# Reading a nanobody interface on Immunity protein 26

A tyrosine on a strand of Immunity protein 26, from Gammaproteobacteria, lies in the thick of the site studied here, offering both a flat ring and a hydroxyl group. The binder is a nanobody, a single antibody domain with three variable loops (CDR1, CDR2 and CDR3) on a framework. Every structure and outcome described here is a computational prediction, and none comes from an experiment.

The target sequence, which may be one domain of the protein: MKVKYKEGDIFVIPMSNGKYALCQVVFAPKQKFKQAIGFCILSIQDTEEFEEKSSLTSLSFEKFGKVMKVIFTGNQNISKGIWKIIGHTNLTEEKKQLKIFNYAGGLYDGEEEIRRLSVAEYPNYTTMGVSGFELVDNVLINI

The starting nanobody: DVQLQASGGGSVQAGGSLRLSCVASQNINDLNFIGWYRQVPGSQRERVALIGAFFTDYAGSVEGRFTISRDNAKNSIYLQMNNLKPEDSAVYYCRAELYRPYWGQGTQVTVSS

Folding the sequences together gives this model.
Amino acid sequence: MKVKYKEGDIFVIPMSNGKYALCQVVFAPKQKFKQAIGFCILSIQDTEEFEEKSSLTSLSFEKFGKVMKVIFTGNQNISKGIWKIIGHTNLTEEKKQLKIFNYAGGLYDGEEEIRRLSVAEYPNYTTMGVSGFELVDNVLINI
Amino acid sequence: DVQLQASGGGSVQAGGSLRLSCVASQNINDLNFIGWYRQVPGSQRERVALIGAFFTDYAGSVEGRFTISRDNAKNSIYLQMNNLKPEDSAVYYCRAELYRPYWGQGTQVTVSS
Repeated sequence: MKVKYKEGDIFVIPMSNGKYALCQVVFAPKQKFKQAIGFCILSIQDTEEFEEKSSLTSLSFEKFGKVMKVIFTGNQNISKGIWKIIGHTNLTEEKKQLKIFNYAGGLYDGEEEIRRLSVAEYPNYTTMGVSGFELVDNVLINI
Repeated sequence: DVQLQASGGGSVQAGGSLRLSCVASQNINDLNFIGWYRQVPGSQRERVALIGAFFTDYAGSVEGRFTISRDNAKNSIYLQMNNLKPEDSAVYYCRAELYRPYWGQGTQVTVSS
């Protein structure tokens, strides 16, 4: 039984350290990347509730010396309801830019490949790789 | 840095099969993805097949004929190439993606008619 989800949905990831990451779906592909989702992190918190003081501003994190605001991972946990959807709000224009990325040398806007990139251009773009859930947890606990 | 060692290339007649192997120097579960590209002289390297934690991604020209797989315990991926065509002749490169691309040495695949 699969839970439907869409861009703008707010959901919770239980972290290995007993805390919760409040997250928002920014990329919910239906075609080429349909097994993946992209999400940003809104806060790290002690409860799985959407608290009144929760910011909707996405957090930055560092990966290999590069500041990033989006994680791409498998859609299995959100589809199974393990990552519970607890709310929804429309994406800001800044968050809509988070699905512009480098996938395997192609520049994508969502599921549409716009052009190829040279290796010299790679620092200018988020690199899309569909991280396993262990890597996702590791990123979250080090925020 | 990720070190990649590819092997398994060779010559085969059209309709034949080959299996490529690539061994990574680090845990392939730590990579964003890993897979195969190929190149004919005078062209850019083109994607053949990629494998990540939750999906595989094939070029349309090889879908149904090539299968990528992984063995995490051996830090290895494999490309089973069936029903080979002369158009599949190329140097095949193993590629890993972390924060940038890493490439192995190429292995030549030659398919004669």

Residues are numbered sequentially along each chain, without an antibody numbering scheme. The tyrosine is the target's Tyr103, and the binder's Phe33, Leu50, Phe55 and Asp57 gather around it. Binder Phe54 lies against a patch that includes target Gly74, Gln76 and Phe133, while CDR3 reaches target Phe64, Tyr122 and Thr127.

Each variant makes one change to the current lead, the best design so far, and is compared with it. The starting nanobody is the first lead.

## 1. Tyr99 to Trp

Tyr99 to Trp is worth a look, because it is predicted to impair binding. In the lead, this CDR3 tyrosine rests against target Phe64, a natural pairing of aromatic rings. With tryptophan, the binder has no reliably modelled position on the target. The larger double ring may be hard to accommodate, though there are no new contacts to check that against. Tyr99 stays.

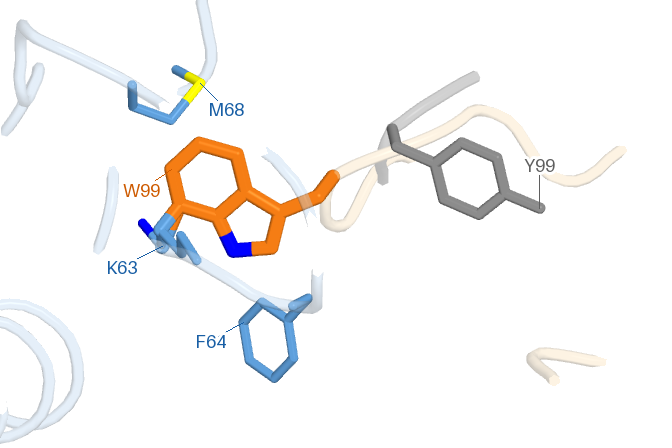
Tyr99 to Trp beside target Lys63, Phe64 and Met68, with the old side chain in gray, the new one in orange and target residues in blue. These views use one predicted model apiece and draw its polar contacts as dashes; some don't hold up in repeat predictions, and the text doesn't count them.

## 2. Ala53 to Leu

For Ala53 to Leu, predicted affinity is compromised. This CDR2 alanine only grazes target Val130, Ser131 and Gly132, and the leucine variant does not settle into a convincing complex. A light contact need not mean spare room: the loop probably runs too close to the target to admit a longer, branched side chain. The lead keeps alanine.

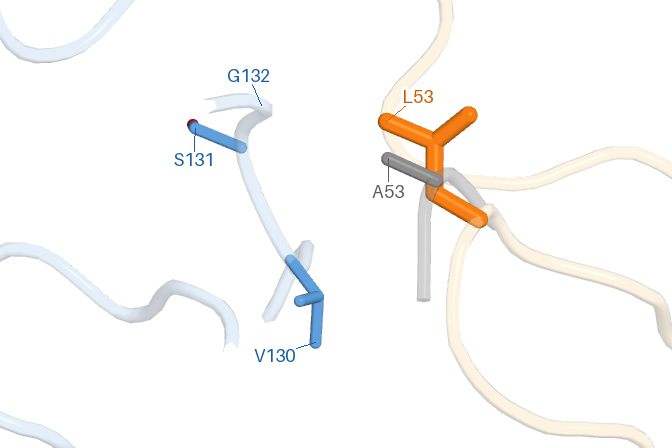
Ala53 to Leu near target Val130, Ser131 and Gly132.

## 3. Glu97 to Ala

If Glu97 to Ala is introduced, the computed verdict for binding is impairment. The CDR3 glutamate lies against target Thr127, and with alanine the binder's placement becomes uncertain. Alanine gives up both reach and negative charge. Either could matter, at the interface or within the loop, and this variant cannot separate them. Glu97 is retained.

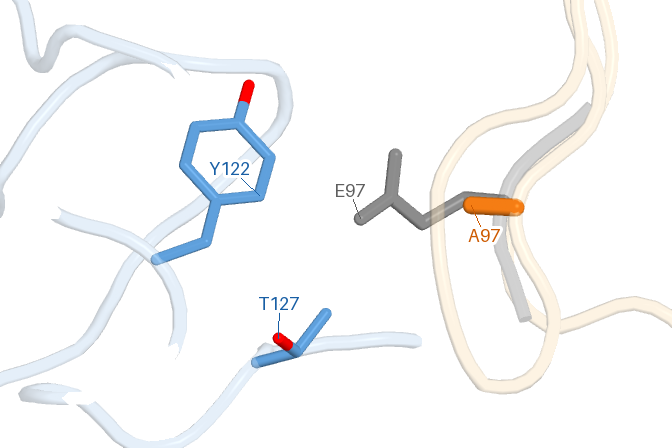
Glu97 to Ala, laid onto the earlier design's pose, with target Tyr122 and Thr127.

## 4. Arg95 to Gly

When Arg95 to Gly is introduced, the complex is predicted to be tighter. The arginine, at the start of CDR3, touches target Ala104 and hydrogen bonds to target Tyr122. Glycine makes no lasting contact. Binder Tyr37 also loses its hydrogen bond to the backbone of target Ala104, and binder Phe54 loses touch with target Ser131.

These losses do not explain the gain. Perhaps a long, charged side chain is costly to bury here, or glycine lets the loop sit more comfortably. The variant becomes the current lead.

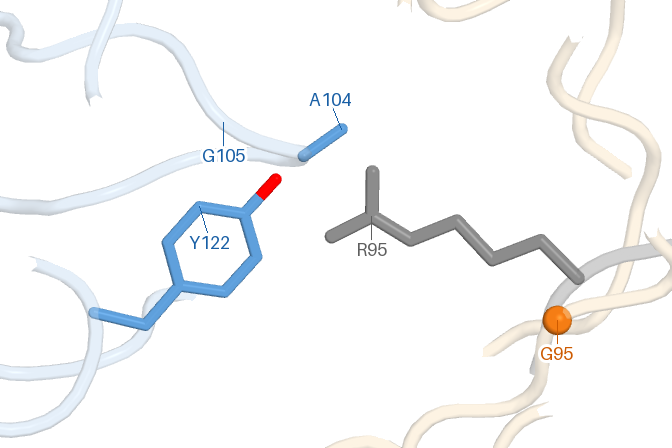
Arg95 to Gly near target Ala104, Gly105 and Tyr122.

## 5. Tyr99 to Phe

Tyr99 to Phe deserves a look, because it leaves predicted binding about where it was. Phenylalanine is tyrosine without the hydroxyl, and it rests on target Phe64 as the tyrosine does. The hydroxyl therefore seems to add little. A tie does not displace the lead, so Tyr99 remains.

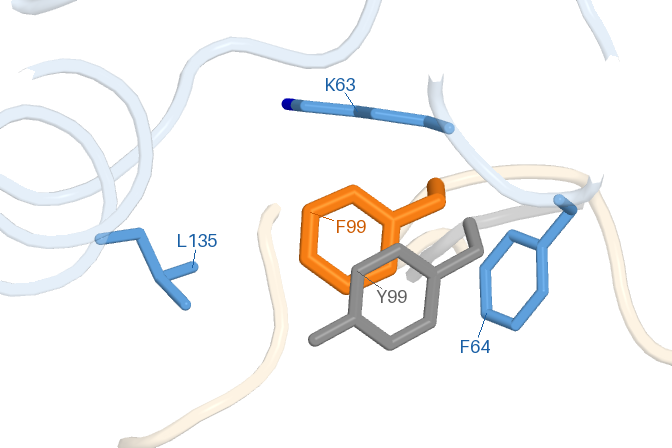
Tyr99 to Phe with target Lys63, Phe64 and Leu135.

## 6. Asp57 to Phe

For Asp57 to Phe, predicted affinity is severely compromised. This CDR2 aspartate forms a salt bridge with target Lys32, and it both hydrogen bonds to and presses against target Tyr103. The phenylalanine variant yields no trustworthy arrangement of the two proteins. A nonpolar ring can replace neither the charge pair nor the hydrogen bond, which probably accounts for the drop. Asp57 stays.

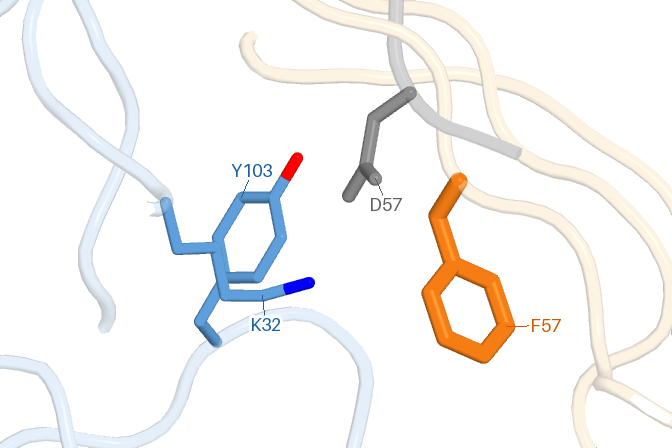
Asp57 to Phe beside target Lys32 and Tyr103.

## 7. Tyr99 to Met

If Tyr99 to Met is introduced, the computed verdict for binding is essentially no change. Methionine keeps the contact with target Phe64 and also reaches target Gly65. Elsewhere, binder Phe54 regains target Ser131, binder Phe55 trades target Tyr103 for Gln35, binder Pro101 meets target Val119, and binder Glu97 leaves target Thr127.

Position 99 apparently needs no ring, since a flexible hydrophobic chain serves about as well. Losing the Thr127 contact without a net penalty also suggests that this contact is not the whole explanation for Glu97 to Ala. The lead is unchanged.

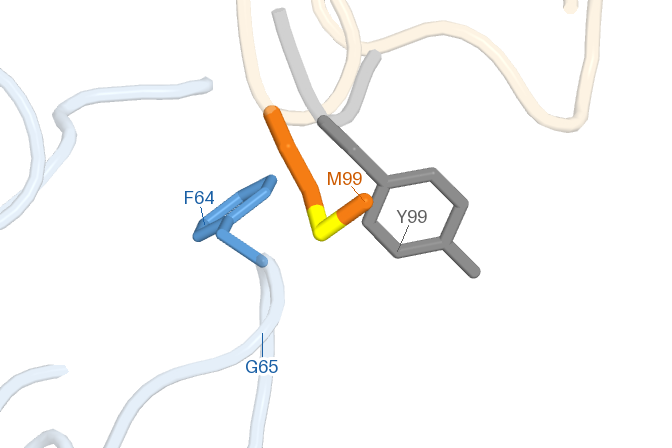
Tyr99 to Met near target Phe64 and Gly65, with the old binder laid onto the new pose.

## 8. Leu98 to Tyr

When Leu98 to Tyr is introduced, the modelled complex is about as tight as before. This CDR3 leucine touches target Phe64 in the starting design but has no consistent partner in the current lead. Tyrosine reaches Phe64 again, to no clear benefit, perhaps because binder Tyr99 already covers that ring. Leu98 is kept.

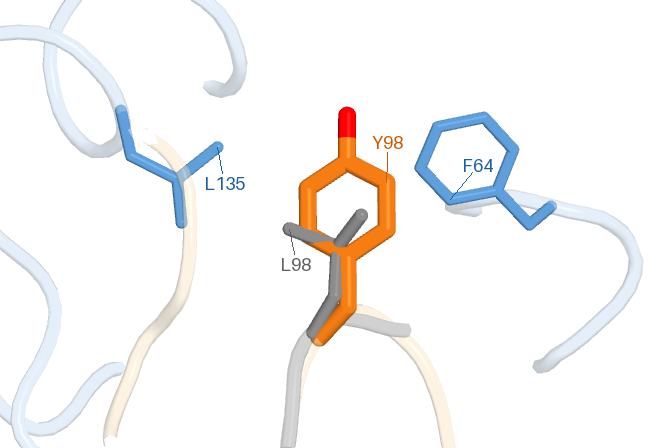
Leu98 to Tyr with target Phe64 and Leu135.

## 9. Pro101 to Ala

Pro101 to Ala merits a look, because it is predicted to improve binding. The CDR3 proline sits against target Tyr122, whereas alanine only brushes target Val119 and Tyr122.

More happens at a distance. Binder Arg47, in the framework, leaves the like charge of target Lys32 and gains a salt bridge with target Glu113 and a hydrogen bond to the backbone of target Ala104. Binder Phe33 picks up target Val130, while binder Phe55 and Glu97 lose target Tyr103 and Thr127, respectively. Removing proline's backbone constraint may let the binder settle differently. This variant, which also carries Gly95, becomes the current lead.

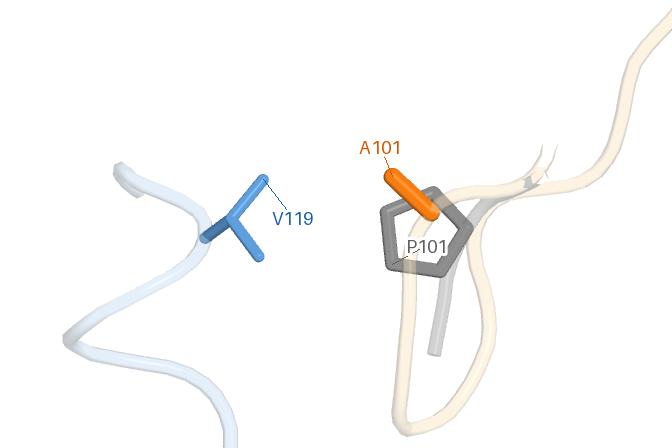
Pro101 to Ala near target Val119, with the old binder laid onto the new pose.

## 10. Asp30 to Asn

For Asp30 to Asn, predicted affinity is greatly improved. The CDR1 aspartate has no stable contact with the target, and asparagine only skims target Leu135, but the whole binder shifts. Binder Asn32 now meets target Ser131, binder Phe33 moves from target Val130 to Gly129, and binder Tyr37 rests on target Ala104. Binder Arg47 loses its recently gained salt bridge and hydrogen bond.

Asparagine is nearly the size of aspartate but uncharged, so shedding the charge may allow CDR1 a better approach. Its own faint contact cannot explain so large a gain. The variant becomes the current lead, with Gly95 and Ala101 carried along.

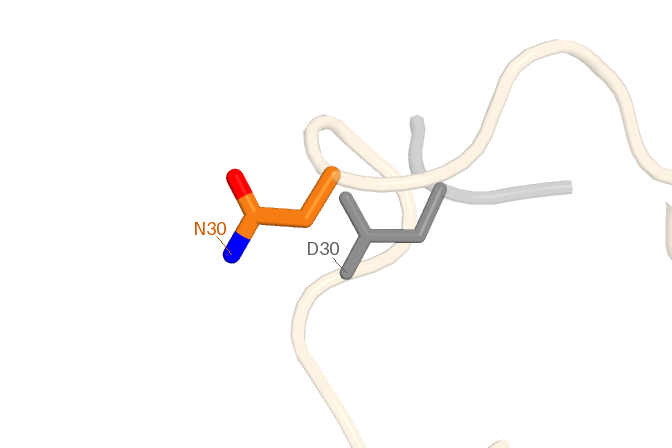
Asp30 to Asn, with no target residue close enough to be drawn.

## 11. Tyr102 to Lys

If Tyr102 to Lys is introduced, the computed verdict for binding is severe impairment. This tyrosine, at the end of CDR3, makes only glancing contact with target Phe64, yet the lysine variant cannot be placed with confidence. So small a contact does not account for the loss. The ring may support the loop's shape, or a positive charge may be unwelcome here. Tyr102 stays.

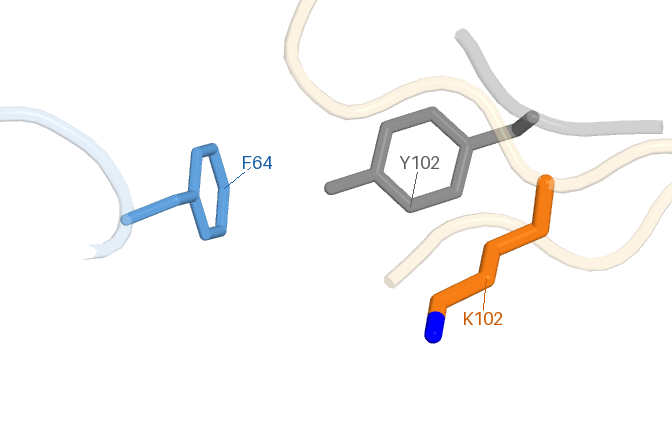
Tyr102 to Lys, laid onto the earlier design's pose, near target Phe64.

## 12. Asp57 to Tyr

When Asp57 to Tyr is introduced, the complex is predicted to be much weaker. In the lead, the aspartate still pairs with target Lys32 and hydrogen bonds to target Tyr103. With tyrosine, no dependable binding geometry emerges. Its hydroxyl can hydrogen bond, but like phenylalanine it is bulky and uncharged. Both results suggest that the position wants a compact acid, and Asp57 remains.

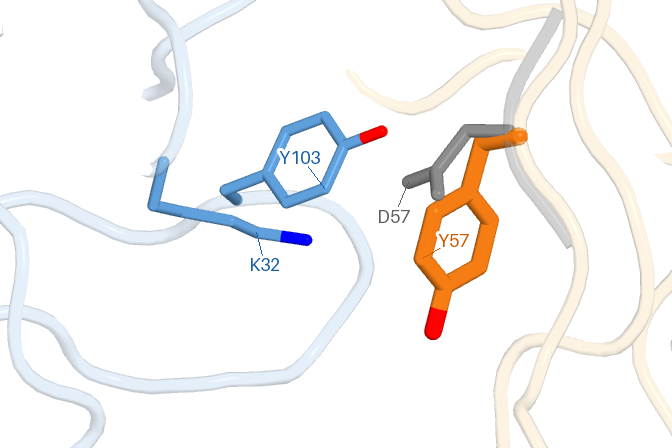
Asp57 to Tyr, laid onto the earlier design's pose, with target Lys32 and Tyr103.

## 13. Tyr102 to Leu

Tyr102 to Leu is worth a look, because it is predicted to impair binding severely. In place of the tyrosine's light touch on target Phe64, leucine leaves the binder without a well-defined position. Leucine is neutral, so lysine's charge cannot explain both results. Both replacements remove the ring and its hydroxyl, which may help hold CDR3 in shape. The lead keeps Tyr102.

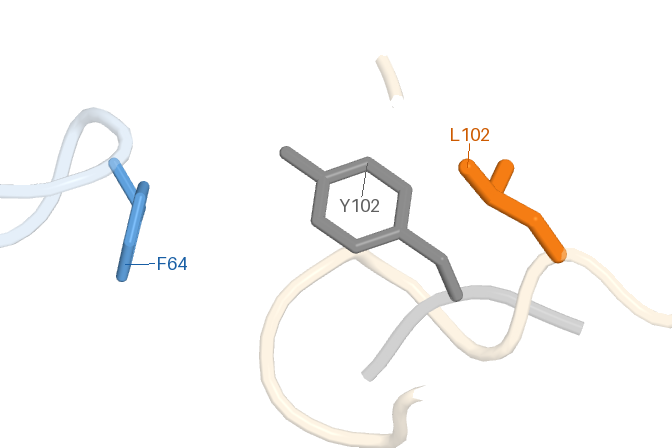
Tyr102 to Leu near target Phe64.

## 14. Phe55 to Tyr

For Phe55 to Tyr, predicted affinity is sharply compromised. In the current lead, this CDR2 ring once more touches target Tyr103 as well as Val130. Tyrosine keeps only Val130, and binder Phe33 also loses target Tyr103. In the binder's framework, Gln44 and Trp103 part from target Ser118 and Val119, respectively, although Arg45 gains a backbone hydrogen bond to target Arg116.

The added hydroxyl may not fit this snug, largely nonpolar spot, disturbing the packing around it. Phe55 stays.

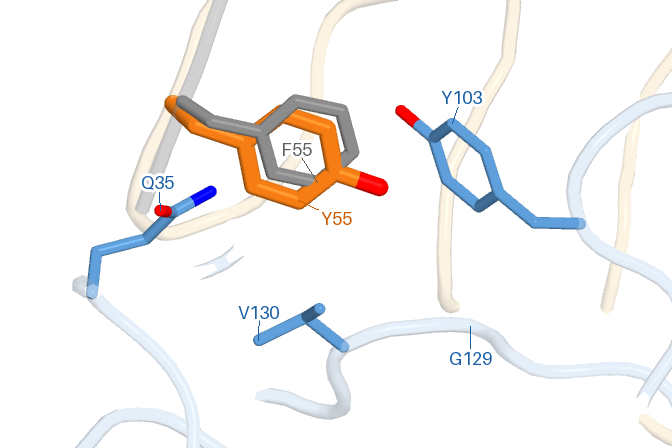
Phe55 to Tyr among target Gln35, Tyr103, Gly129 and Val130.

## 15. Phe55 to Ile

If Phe55 to Ile is introduced, the computed verdict for binding is a large impairment. Isoleucine also holds target Val130 but misses target Tyr103. Binder Phe33 again loses that tyrosine, and binder Ala101 loses target Tyr122.

Hydrophobicity alone seems insufficient, and phenylalanine's flat shape probably matters. Earlier variants lose the contact between binder Phe55 and target Tyr103 without harm, so the further loss at Phe33 may be the more telling one. Phe55 is retained.

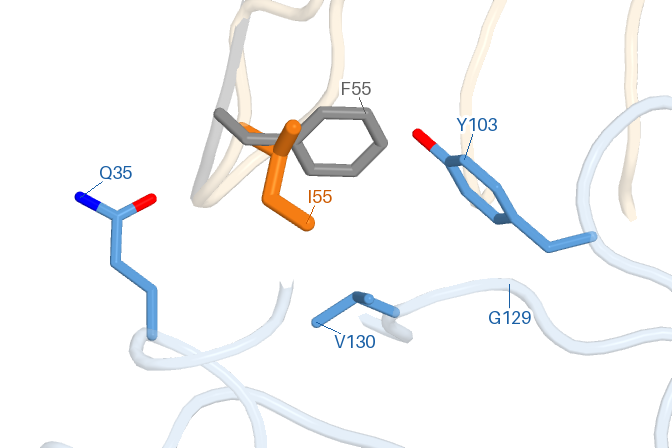
Phe55 to Ile among target Gln35, Tyr103, Gly129 and Val130.

## 16. Leu50 to Glu

When Leu50 to Glu is introduced, the complex is predicted to be far weaker. This CDR2 leucine lies against target Tyr103, and the glutamate variant finds no credible seat on the target. The change probably replaces nonpolar packing with a charge that is costly to bury. Leu50 stays.

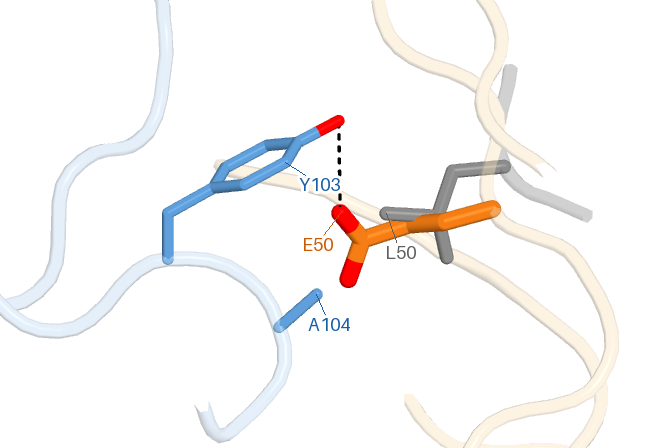
Leu50 to Glu beside target Tyr103 and Ala104.

## The final design

The best design overall combines Arg95 to Gly, Pro101 to Ala and Asp30 to Asn. Its interface is confidently modelled, and it is predicted to bind far better than the starting nanobody.

The final sequence: DVQLQASGGGSVQAGGSLRLSCVASQNINNLNFIGWYRQVPGSQRERVALIGAFFTDYAGSVEGRFTISRDNAKNSIYLQMNNLKPEDSAVYYCGAELYRAYWGQGTQVTVSS

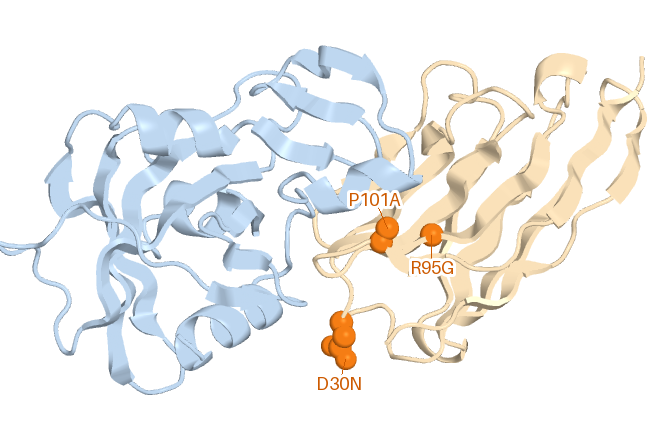
The whole final complex, with the target in pale blue, the binder in pale orange and the side chains that differ from the start as orange spheres.

## What this target wants from a binder

The predictions favor close nonpolar packing around target Tyr103, supplied by binder Leu50, Phe55 and Phe33, together with a compact acid at binder position 57 that reaches both target Lys32 and Tyr103. They disfavor a charge at 50, bulky rings at 57, and either an added hydroxyl or a branched aliphatic chain at 55. Nearby, binder position 53 does better small.

In CDR3, the predictions favor a moderately sized hydrophobic side chain at 99 against target Phe64. Tyrosine, phenylalanine and methionine are comparable, while tryptophan, tried only in the starting design, fares worse. Glu97 and Tyr102 are best kept, although their contacts do not fully explain why.

Binder Phe54 against target Phe133, Trp103 against target Val119 and Tyr122, and the salt bridge from binder Glu46 to target Arg116 also contribute to the final modelled interface. None of these binder residues is varied, so their importance is untested.

Finally, the predictions favor small residues at binder positions 95 and 101 and a neutral asparagine at 30. These side chains make little or no contact themselves, and they probably help by letting the rest of the nanobody sit well on the target.